# Changing a nanobody against shikimate kinase

The target is shikimate kinase from *Ktedonosporobacter rubrisoli*.

Target sequence: MKVILFGLSGSGKSTVGTLLKKRYEFPVLEADDDVELRYNGVWPAEEHLIDASFEETNLRVLEMQHVFYITSWLEKDRIREFSARGFQIILLVASLEELLRRRQARDGAYPPALVQRAKKNYRIFRDTIQEPMISPLFALTLDMLKTSPEQAVQRILDLLQSPE

Starting nanobody, numbered sequentially along the chain: QVQLQESGGGLVQAGGSLRLSCAASGTISSNNILGWYRQAPGKEREFVAAILGDGSTEYADSVKGRFTISRDNAKNTVYLQMNSLKPEDTAVYYCAVYRLALRYDPRRIYWGQGTQVTVSS

A model of the two together, with the target as the first chain:
């Protein structure tokens, strides 16, 4: 099975991934963890090197045959290529307000600059997933306002067990 | 692997001043956001001040005009100058580094261990 959980921070994707890994023993790879491990926690200073590191992870995952890949970082061309390689891309969505609420409950209130960065990232994500050539490529879309992590796992498992 | 160490906390009389320092080990990008938060007993952690990569600053309303954040890029250090201190400023003060990616969500926030500030009346 080749599965991608695609969603922004605060969507619950890591909680879903933890359930898949711990409860069902699936091979889960989180993009943030992979990049952090590659650098032993000492990240490059330049943002373009960080972006290149995430793209390197994407390219490596494209060659995998058995993985649940968890990421918030995919461009349109990469989404198309994952789909063409037979990955089932599962979209985890929530409103910007709820994503920020969940992140700030974890971290504390964000400074305005970080809120603005989150708003920008949300717009990019929303525009990407709504593109007419991209939106049909998602095998499942889960509204994480209405879907618990446990329910999300069950919906994912049902998708993978379906004959067609 | 960013390790953050706060210093400069202590006991001070109301109306007094303190200067907090936060030294970072390891490399911090000039694009990271550095900040100070505080948490009083029984309260949620709250934002105090931030300094952005372009040098601009942001403050909570409760500290504007009294607190000043600054950074020394050569020393990987951020400072919080706290003037006209009030008893309600009593809290554990935490340094925070927001490690950012270019296009997408904020990454994990790195927190220091905290330094106690106590303002007596």
């Amino acid at each position: 099975m080749k599965v991608i959980l695609f969603g922004l921070s605060g969507s619950g994707k890591s909680t879903v991934g933890t359930l898949l890994k711990k409860r069902y023993e699936f091979p889960v790879l989180e993009a943030d963890d992979d990049v952090e491990l590659r650098y032993n926690g000492v990240w490059p200073a330049e943002e373009h090197l960080i972006d290149a590191s995430f793209e390197e992870t994407n390219l490596r995952v494209l060659e995998m045959q058995h993985v649940f890949y968890i990421t918030s970082w995919l461009e349109k061309d990469r989404i198309r290529e994952f789909s063409a390689r037979g990955f089932q891309i599962i979209l985890l969505v929530a409103s910007l307000e709820e994503l920020l609420r969940r992140r700030q409950a974890r971290d504390g209130a964000y400074p305005p600059a970080l809120v603005q960065r989150a708003k920008k990232n949300y717009r990019i994500f929303r525009d990407t997933i709504q593109e007419p050539m991209i939106s049909p490529l998602f095998a499942l879309t889960l509204d994480m306002l209405k879907t618990s992590p446990e329910q999300a796992v069950q919906r994912i498992l049902d998708l993978l067990q379906s004959p067609e | 692997q960013v390790q953050l160490q706060e210093s400069g906390g202590g006991l001070v009389q109301a109306g007094g001043s303190l200067r907090l320092s936060c030294a970072a080990s390891g490399t911090i990008s000039s694009n990271n956001i550095l900040g100070w938060y505080r948490q009083a007993p029984g309260k949620e952690r709250e934002f105090v001040a931030a300094i952005l990569g372009d040098g601009s600053t942001e403050y909570a309303d409760s500290v504007k005009g009294r607190f000043t954040i600054s950074r020394d890029n050569a020393k990987n250090t951020v400072y919080l100058q706290m003037n006209s201190l009030k008893p309600e400023d009593t809290a554990v003060y935490y340094c925070a580094v927001y490690r950012l990616a270019l296009r997408y969500d904020p990454r994990r926030i790195y927190w220091g261990q905290g330094t106690q500030v106590t303002v007596s009346s």

All structures and binding effects here are predicted by computer, not measured in a laboratory.

## Trial 1

The binder's CDR1 residue Asn31 and CDR3 residue Leu102 have no steady target contact, while Leu100 grazes the target's Ile50. True or false: p.Asn31Lys, p.Leu100Val and p.Leu102His together strengthen predicted binding.

True, predicted binding improves, and this becomes the working design. Lys31 packs on the target's Ala45 and forms a salt bridge with Glu47. His102 settles against the target's Ile50, Phe54 and Trp73, while Val100 only brushes Trp43 and Leu114. Two idle positions now make contacts, which probably helps, though no single change can take the credit.

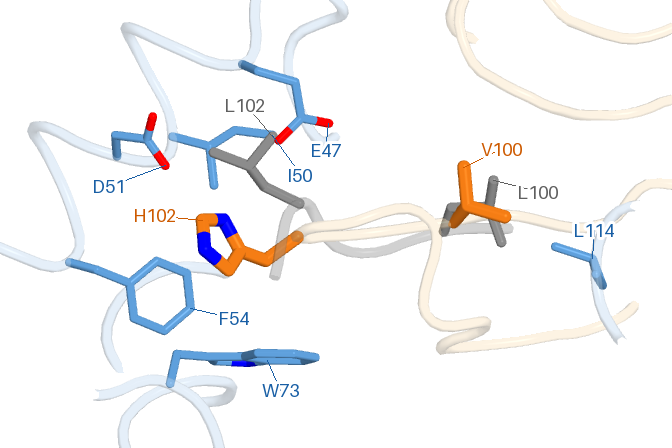
Old side chains (gray, overlaid) and new ones (orange) for p.Leu102His and p.Leu100Val, with target residues including Ile50, Phe54 and Trp73 in blue. Dashes in these pictures mark polar contacts in a single prediction; the text follows the consensus of the predictions, so the two can differ.

## Trial 2

The binder's Lys31 touches the target's Ala45 and Glu47. In CDR3, Arg107 lies against the target's Trp43 and forms salt bridges with Asp32, Asp33 and Glu36. Assume p.Lys31Pro and p.Arg107Pro are introduced. Is binding predicted to drop?

Yes, it is predicted to drop. The binder shifts, with Pro31 still on the target's Ala45 and Pro107 against Leu114. Losing both positive charges, and their salt bridges, is the likely cost.

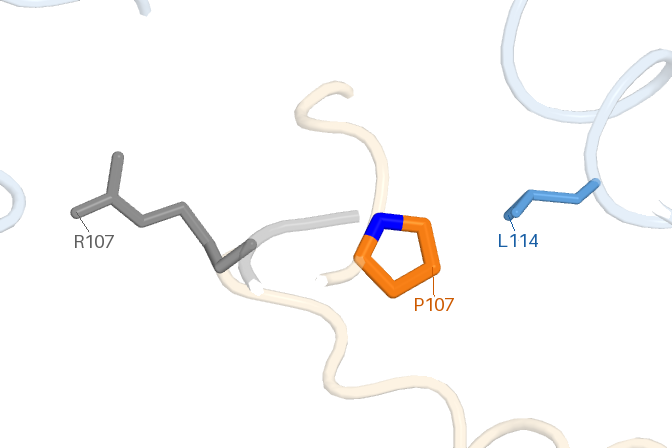
The p.Arg107Pro change and the target's Leu114, with the old binder overlaid.

## Trial 3

In CDR3, Ala101 packs on the target's Trp43, and Tyr104 on its Arg117. What is your best estimate: do p.Ala101Arg and p.Tyr104Asn strengthen, weaken or preserve binding?

They weaken it greatly, by this estimate. The binder cannot be placed reliably, so new contacts are unknown. A long arginine may not fit where alanine sat, and asparagine lacks tyrosine's broad packing surface.

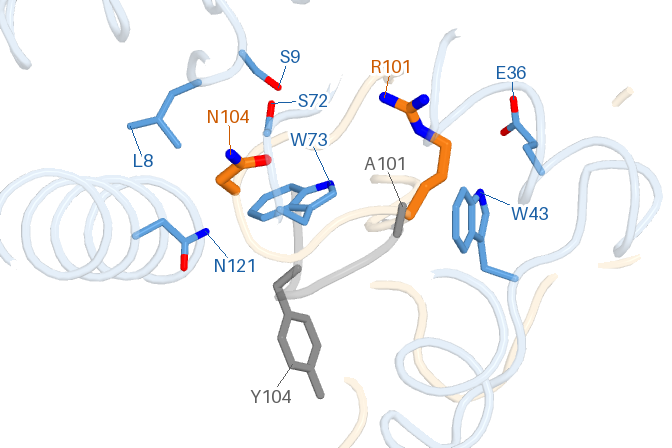
The p.Tyr104Asn and p.Ala101Arg changes overlaid on the earlier complex, with target residues including Glu36, Trp43 and Trp73.

## Trial 4

The binder's Tyr98, in CDR3, packs on the target's Tyr110, Pro111 and Leu114 and hydrogen-bonds to the backbone of Ala109. Would p.Tyr98Phe strengthen the modelled grip?

Yes, modelled binding strengthens, and Phe98 joins the working design. The ring keeps all three packing partners and gives up only the hydrogen bond. This largely nonpolar patch seems to prefer a plain ring, perhaps because the bond does not repay the cost of stripping water from a hydroxyl.

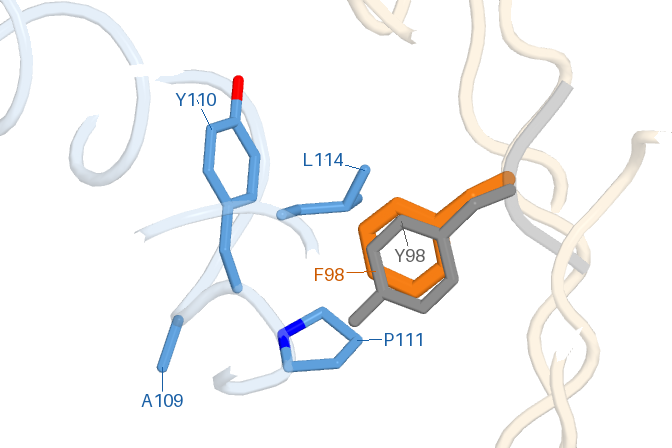
The p.Tyr98Phe change beside the target's Ala109, Tyr110, Pro111 and Leu114.

## Trial 5

The binder's Ala101 rests on the target's Trp43, and Arg107 pairs with its Asp32, Asp33 and Glu36. True or false: p.Ala101Pro with p.Arg107Asp strengthens predicted binding.

False; predicted binding gets much weaker. The binder moves, Pro101 meets the target's Arg117, and Asp107 sits close to the target's like-charged Asp32. Repulsion in place of attraction probably hurts, and proline may also distort the loop.

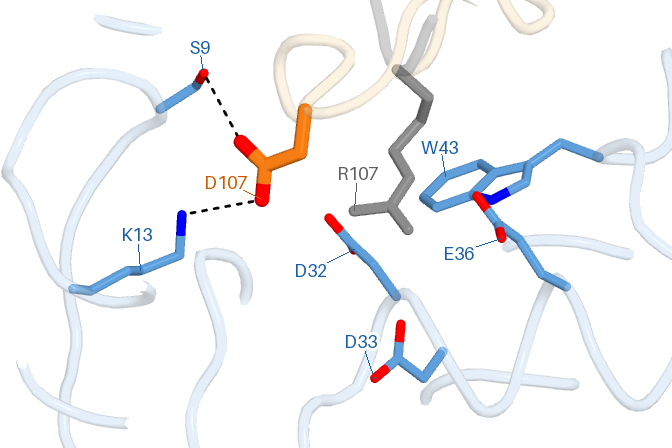
The p.Arg107Asp change with the target's Asp32, Asp33, Glu36 and Trp43.

## Trial 6

The binder's Lys31 contacts the target's Ala45 and Glu47, while Pro106 in CDR3 packs on its Tyr110 and Leu114. Assume p.Lys31Val and p.Pro106Trp are introduced. Is binding predicted to drop?

Yes, it is predicted to drop sharply. Val31 touches the target's Ala45 and Glu46 but cannot form a salt bridge. Trp106 reaches the target's Arg103 and Ala118, and the binder shifts, losing the contact of Ala101 with the target's Trp43. The bulky ring may be pushing CDR3 out of place.

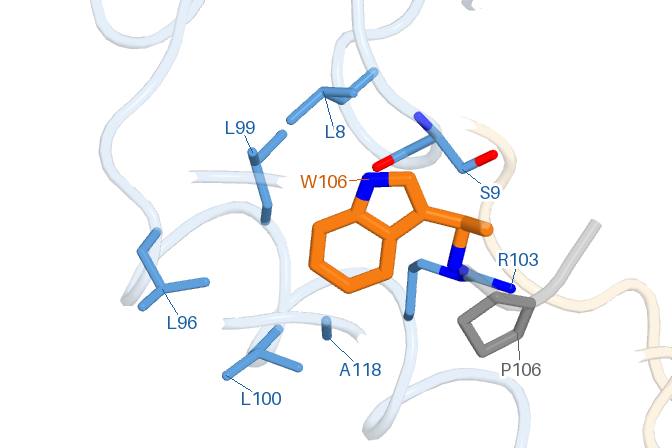
The p.Pro106Trp change near the target's Arg103 and Ala118, with the old binder overlaid.

## Trial 7

In CDR1, Ser29 hydrogen-bonds to the backbone of the target's Trp43. The binder's Phe98 packs on the target's Tyr110, Pro111 and Leu114. By your estimate, do p.Ser29Val and p.Phe98Tyr strengthen, weaken or preserve binding?

They weaken it greatly, by this estimate. The binder repositions, Val29 has no steady contact, and Tyr98 keeps only the target's Leu114. Restoring tyrosine undoes the change from trial 4, and valine has no hydroxyl for hydrogen bonding, so both probably contribute.

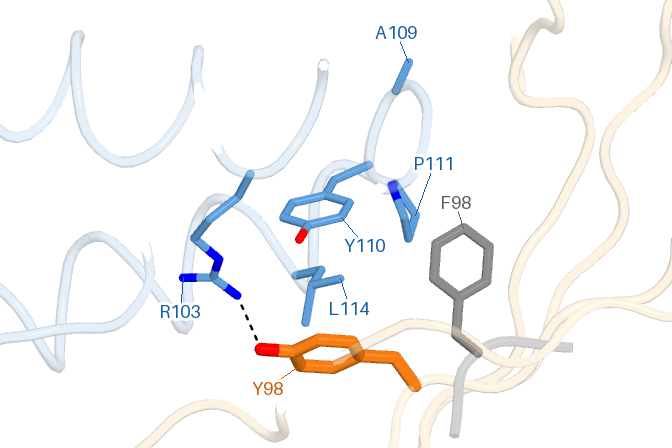
The p.Phe98Tyr change with the target's Ala109, Tyr110, Pro111 and Leu114.

## Trial 8

The binder's Tyr104 lies against the target's Arg117. Would p.Tyr104His strengthen the modelled grip?

No, the modelled grip is far weaker. His104 still touches Arg117 and adds a hydrogen bond to the target's Glu47, while the binder's Asp105 leaves the target's Trp73. These contacts hardly explain so large a loss. Tyrosine's larger, electron-rich ring may be a better partner for arginine.

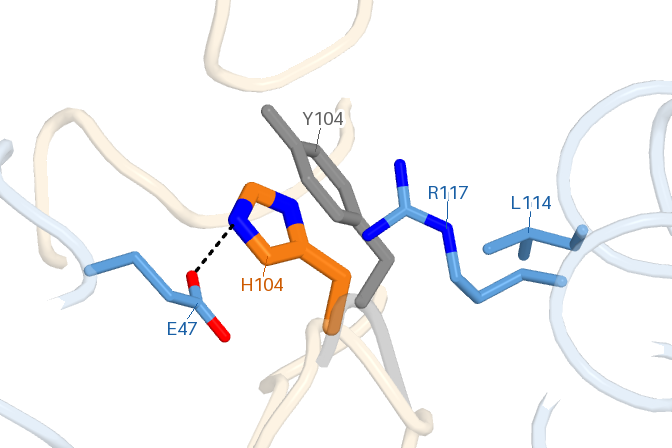
The p.Tyr104His change with the target's Glu47, Leu114 and Arg117.

## Trial 9

The binder's Ala101 sets its methyl group against the target's Trp43. True or false: p.Ala101Leu strengthens predicted binding.

False; predicted binding falls steeply. Leu101 still packs on Trp43, but the binder's Lys31 and Arg103 lose their bonds to the target's Glu47, and Asp105 loses its hydrogen bond to the target's Ser9. The site seems to have little spare room, so extra bulk disturbs other contacts.

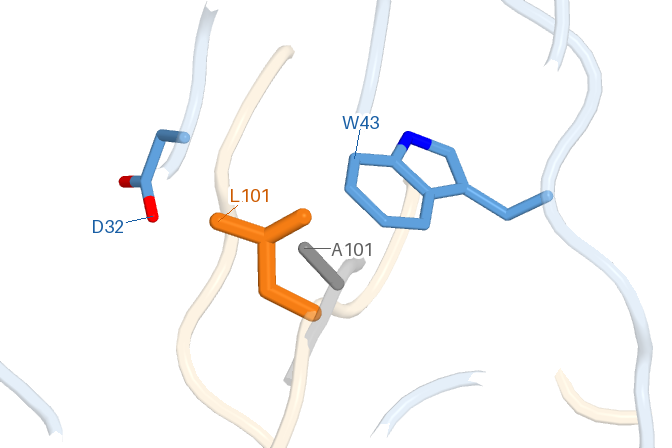
The p.Ala101Leu change beside the target's Asp32 and Trp43.

## Trial 10

The binder's Val100 lightly touches the target's Trp43 and Leu114, and Tyr104 packs on its Arg117. Assume p.Val100Ala and p.Tyr104Leu are introduced. Is binding predicted to drop?

Yes, a large drop is predicted. Neither new residue holds a steady contact, and the binder's Ser29 and Lys31 lose their polar bonds to the target. Given trial 8, removing tyrosine could be enough, which leaves the effect of Ala100 unknown.

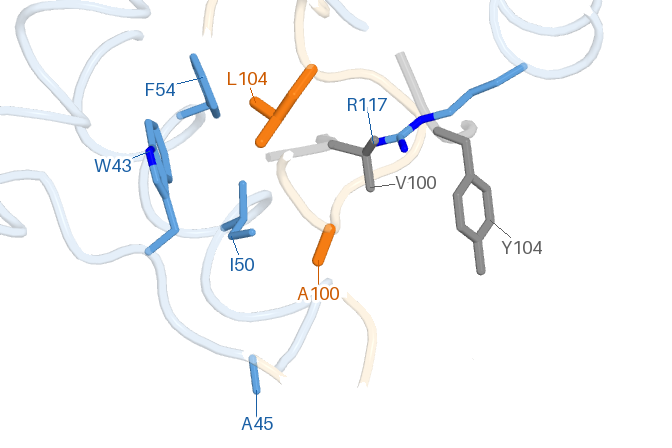
The p.Tyr104Leu and p.Val100Ala changes with the target's Trp43, Ile50 and Arg117, and the old binder overlaid.

## Trial 11

In CDR1, Thr27 touches the target's Val42, and in CDR3, Ala101 touches its Trp43. The binder's Arg103 packs on the target's Trp73 and Asn121, makes backbone hydrogen bonds with Glu47 and Asn121, and forms a salt bridge with Glu75. Do you estimate that p.Thr27Trp, p.Ala101Tyr and p.Arg103Tyr together strengthen, weaken or preserve binding?

They weaken it greatly, by this estimate. Trp27 spreads over the target's Val42 through Ala45, Tyr101 meets Trp43, Ile50 and Arg117, and Tyr103 keeps Trp73 but has only a hydrogen bond to Glu75. The binder shifts despite the added packing. Crowding at position 101 and the lost salt bridge are both plausible causes.

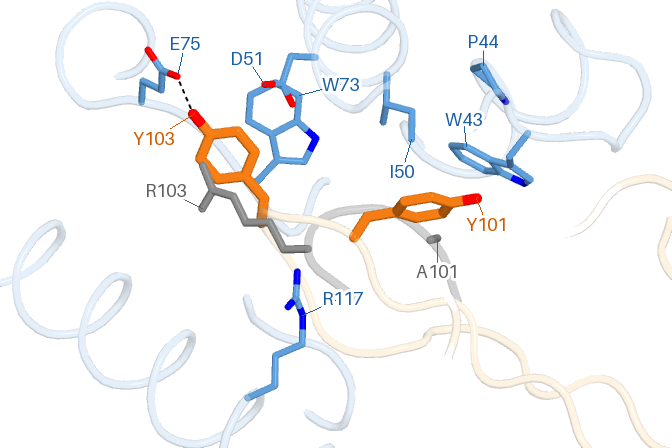
The p.Arg103Tyr and p.Ala101Tyr changes with the target's Trp43, Ile50, Trp73, Glu75 and Arg117.

## Trial 12

The binder's Phe98 packs on the target's Tyr110, Pro111 and Leu114. In CDR3, Asp105 hydrogen-bonds to the target's Ser9, touches its Trp73, pairs with its Arg103 and sits near its like-charged Asp32. Would p.Phe98Leu with p.Asp105Tyr strengthen the modelled grip?

No, the modelled grip weakens severely. The binder moves, Leu98 loses the target's Tyr110, and Tyr105 merely grazes Ser9, Arg103 and Asn121. Any relief from charge repulsion is apparently outweighed by the lost packing and polar bonds.

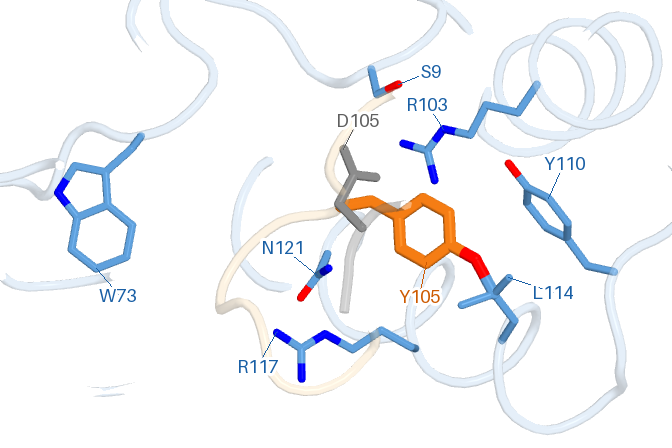
The p.Asp105Tyr change with the target's Ser9, Trp73, Arg103 and Asn121.

## Trial 13

In CDR3, Pro106 packs on the target's Tyr110 and Leu114, and Ile109 on its Asp107. True or false: p.Pro106Val with p.Ile109Thr strengthens predicted binding.

True, predicted binding improves, and both changes enter the working design. Val106 packs on the target's Asp107 and Tyr110. Thr109 still touches Asp107 and adds a hydrogen bond to its backbone, although the binder's Asp105 loses its bond to the target's Ser9. Valine is compact, unlike the tryptophan of trial 6, and threonine plausibly suits a polar neighbor, but their contributions cannot be separated.

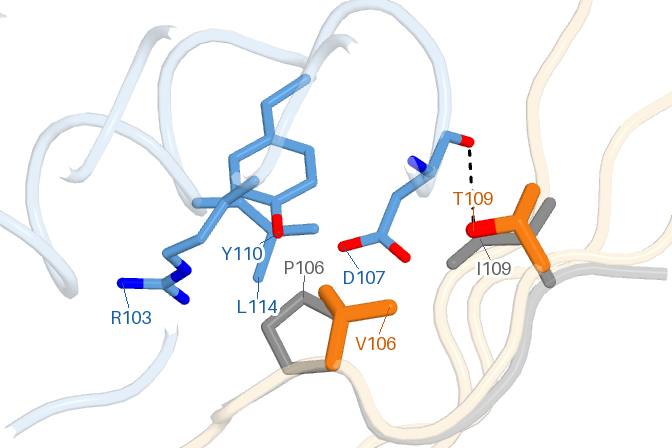
The p.Pro106Val and p.Ile109Thr changes with the target's Arg103, Asp107, Tyr110 and Leu114.

## Trial 14

The binder's His102 packs on the target's Ile50, Phe54 and Trp73 and hydrogen-bonds to Asp51. Its Arg107 pairs with the target's Asp32, Asp33 and Glu36. Assume p.His102Val and p.Arg107His are introduced. Is binding predicted to drop?

Yes, it is predicted to drop. The binder shifts, with Val102 against the target's Glu47 and Asp51, bonding to the latter through the backbone, and His107 against the target's Tyr110. Valine leaves the aromatic patch, and a short, mostly neutral histidine is probably a poor substitute for arginine.

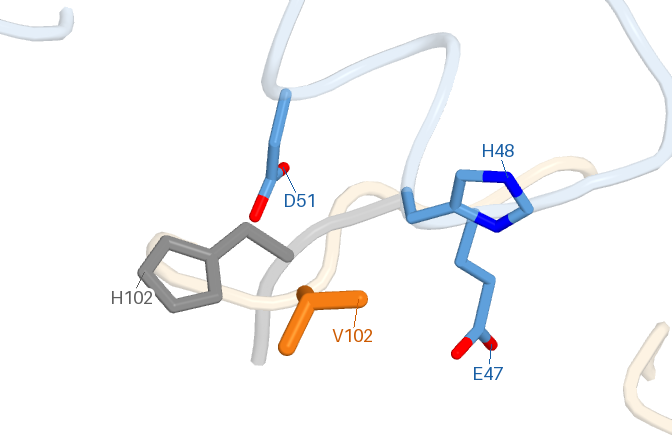
The p.His102Val change with the target's Glu47, His48 and Asp51, and the old binder overlaid.

## Trial 15

The binder's Ala101 contacts the target's Trp43, and Tyr104 its Arg117. What is your best estimate: do p.Ala101Leu and p.Tyr104His together strengthen, weaken or preserve binding?

They weaken it greatly, by this estimate. Leu101 touches the target's Asp32, Trp43 and Phe54, and His104 stays on Arg117, but the binder's Ser29 loses its hydrogen bond. Each change was costly alone in trials 8 and 9, and the extra packing does not appear to compensate.

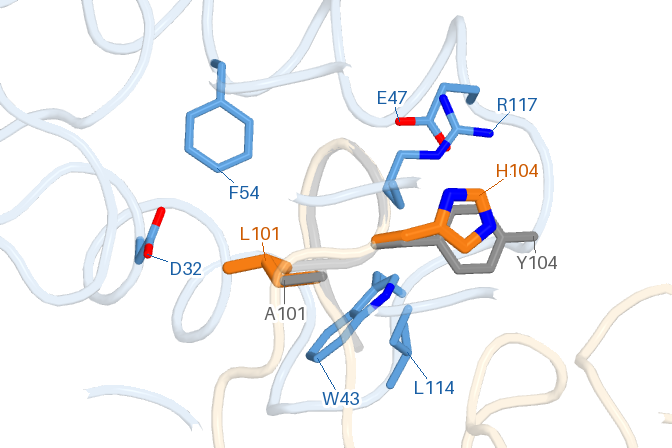
The p.Ala101Leu and p.Tyr104His changes with the target's Asp32, Trp43, Phe54 and Arg117.

## Trial 16

The binder's Arg107 packs on the target's Asp32 and forms salt bridges with Asp32, Asp33 and Glu36. Would p.Arg107Asn strengthen the modelled grip?

No, it weakens the modelled grip. Asn107 only skims the target's Glu36, Trp43 and Arg106. As a lone change, it supports the inference that this acidic cluster needs a long, positively charged partner.

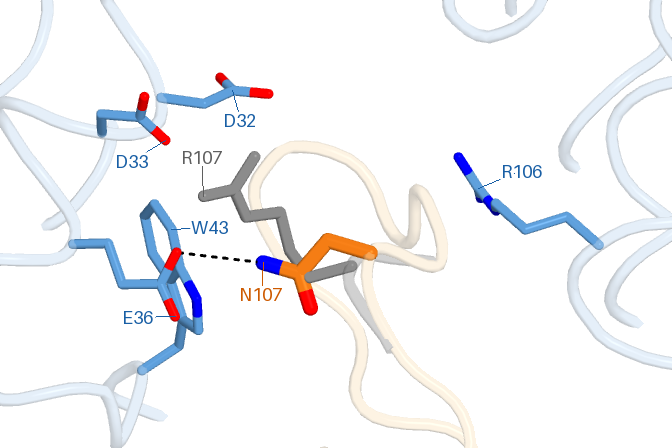
The p.Arg107Asn change with the target's Asp32, Asp33, Glu36, Trp43 and Arg106.

## What the predictions favor

The best design is the one from trial 13, carrying p.Asn31Lys, p.Tyr98Phe, p.Leu100Val, p.Leu102His, p.Pro106Val and p.Ile109Thr. Its interface is modelled with confidence, and it is predicted to bind far better than the starting nanobody.

Final sequence: QVQLQESGGGLVQAGGSLRLSCAASGTISSKNILGWYRQAPGKEREFVAAILGDGSTEYADSVKGRFTISRDNAKNTVYLQMNSLKPEDTAVYYCAVFRVAHRYDVRRTYWGQGTQVTVSS

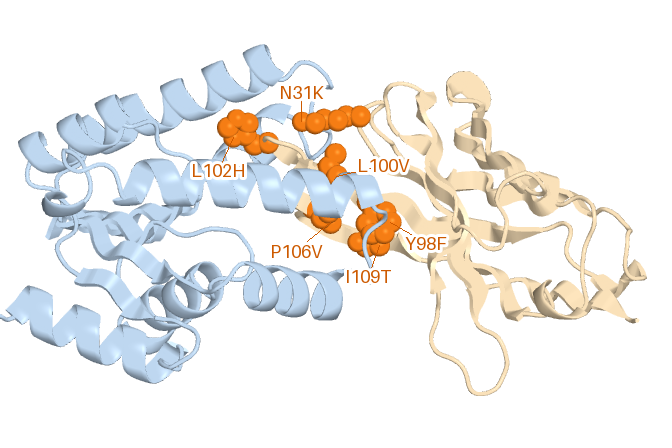
The final complex, with the target pale blue, the binder pale orange and side chains that differ from the start as orange spheres.

The predictions favor positive side chains facing the target's acids: the binder's Arg107 at Asp32, Asp33 and Glu36, its Lys31 at Glu47, and its Arg103 at Glu75. Only Arg107 is tested alone.

They also favor well-matched rings: the binder's Phe98 on the target's Tyr110, Pro111 and Leu114, its Tyr104 on Arg117, and its His102 on Ile50, Phe54 and Trp73. The binder's Ile33, Tyr37, Phe47, Ala50, Leu52 and Glu58 hold the target's stretch from Ala109 to Leu114, though no trial changes them.

Elsewhere, compact residues fare best: the binder's Ala101 against the target's Trp43, Val106 against its Asp107 and Tyr110, and Ser29 and Thr109 bonding to its backbone.

The predictions argue against bulk at binder position 101, a hydroxyl on the ring at 98, replacing Tyr104, and removing or reversing the charge at 107. With less certainty, they disfavor large rings at 105 and 106. An added contact is no sure gain when it displaces others.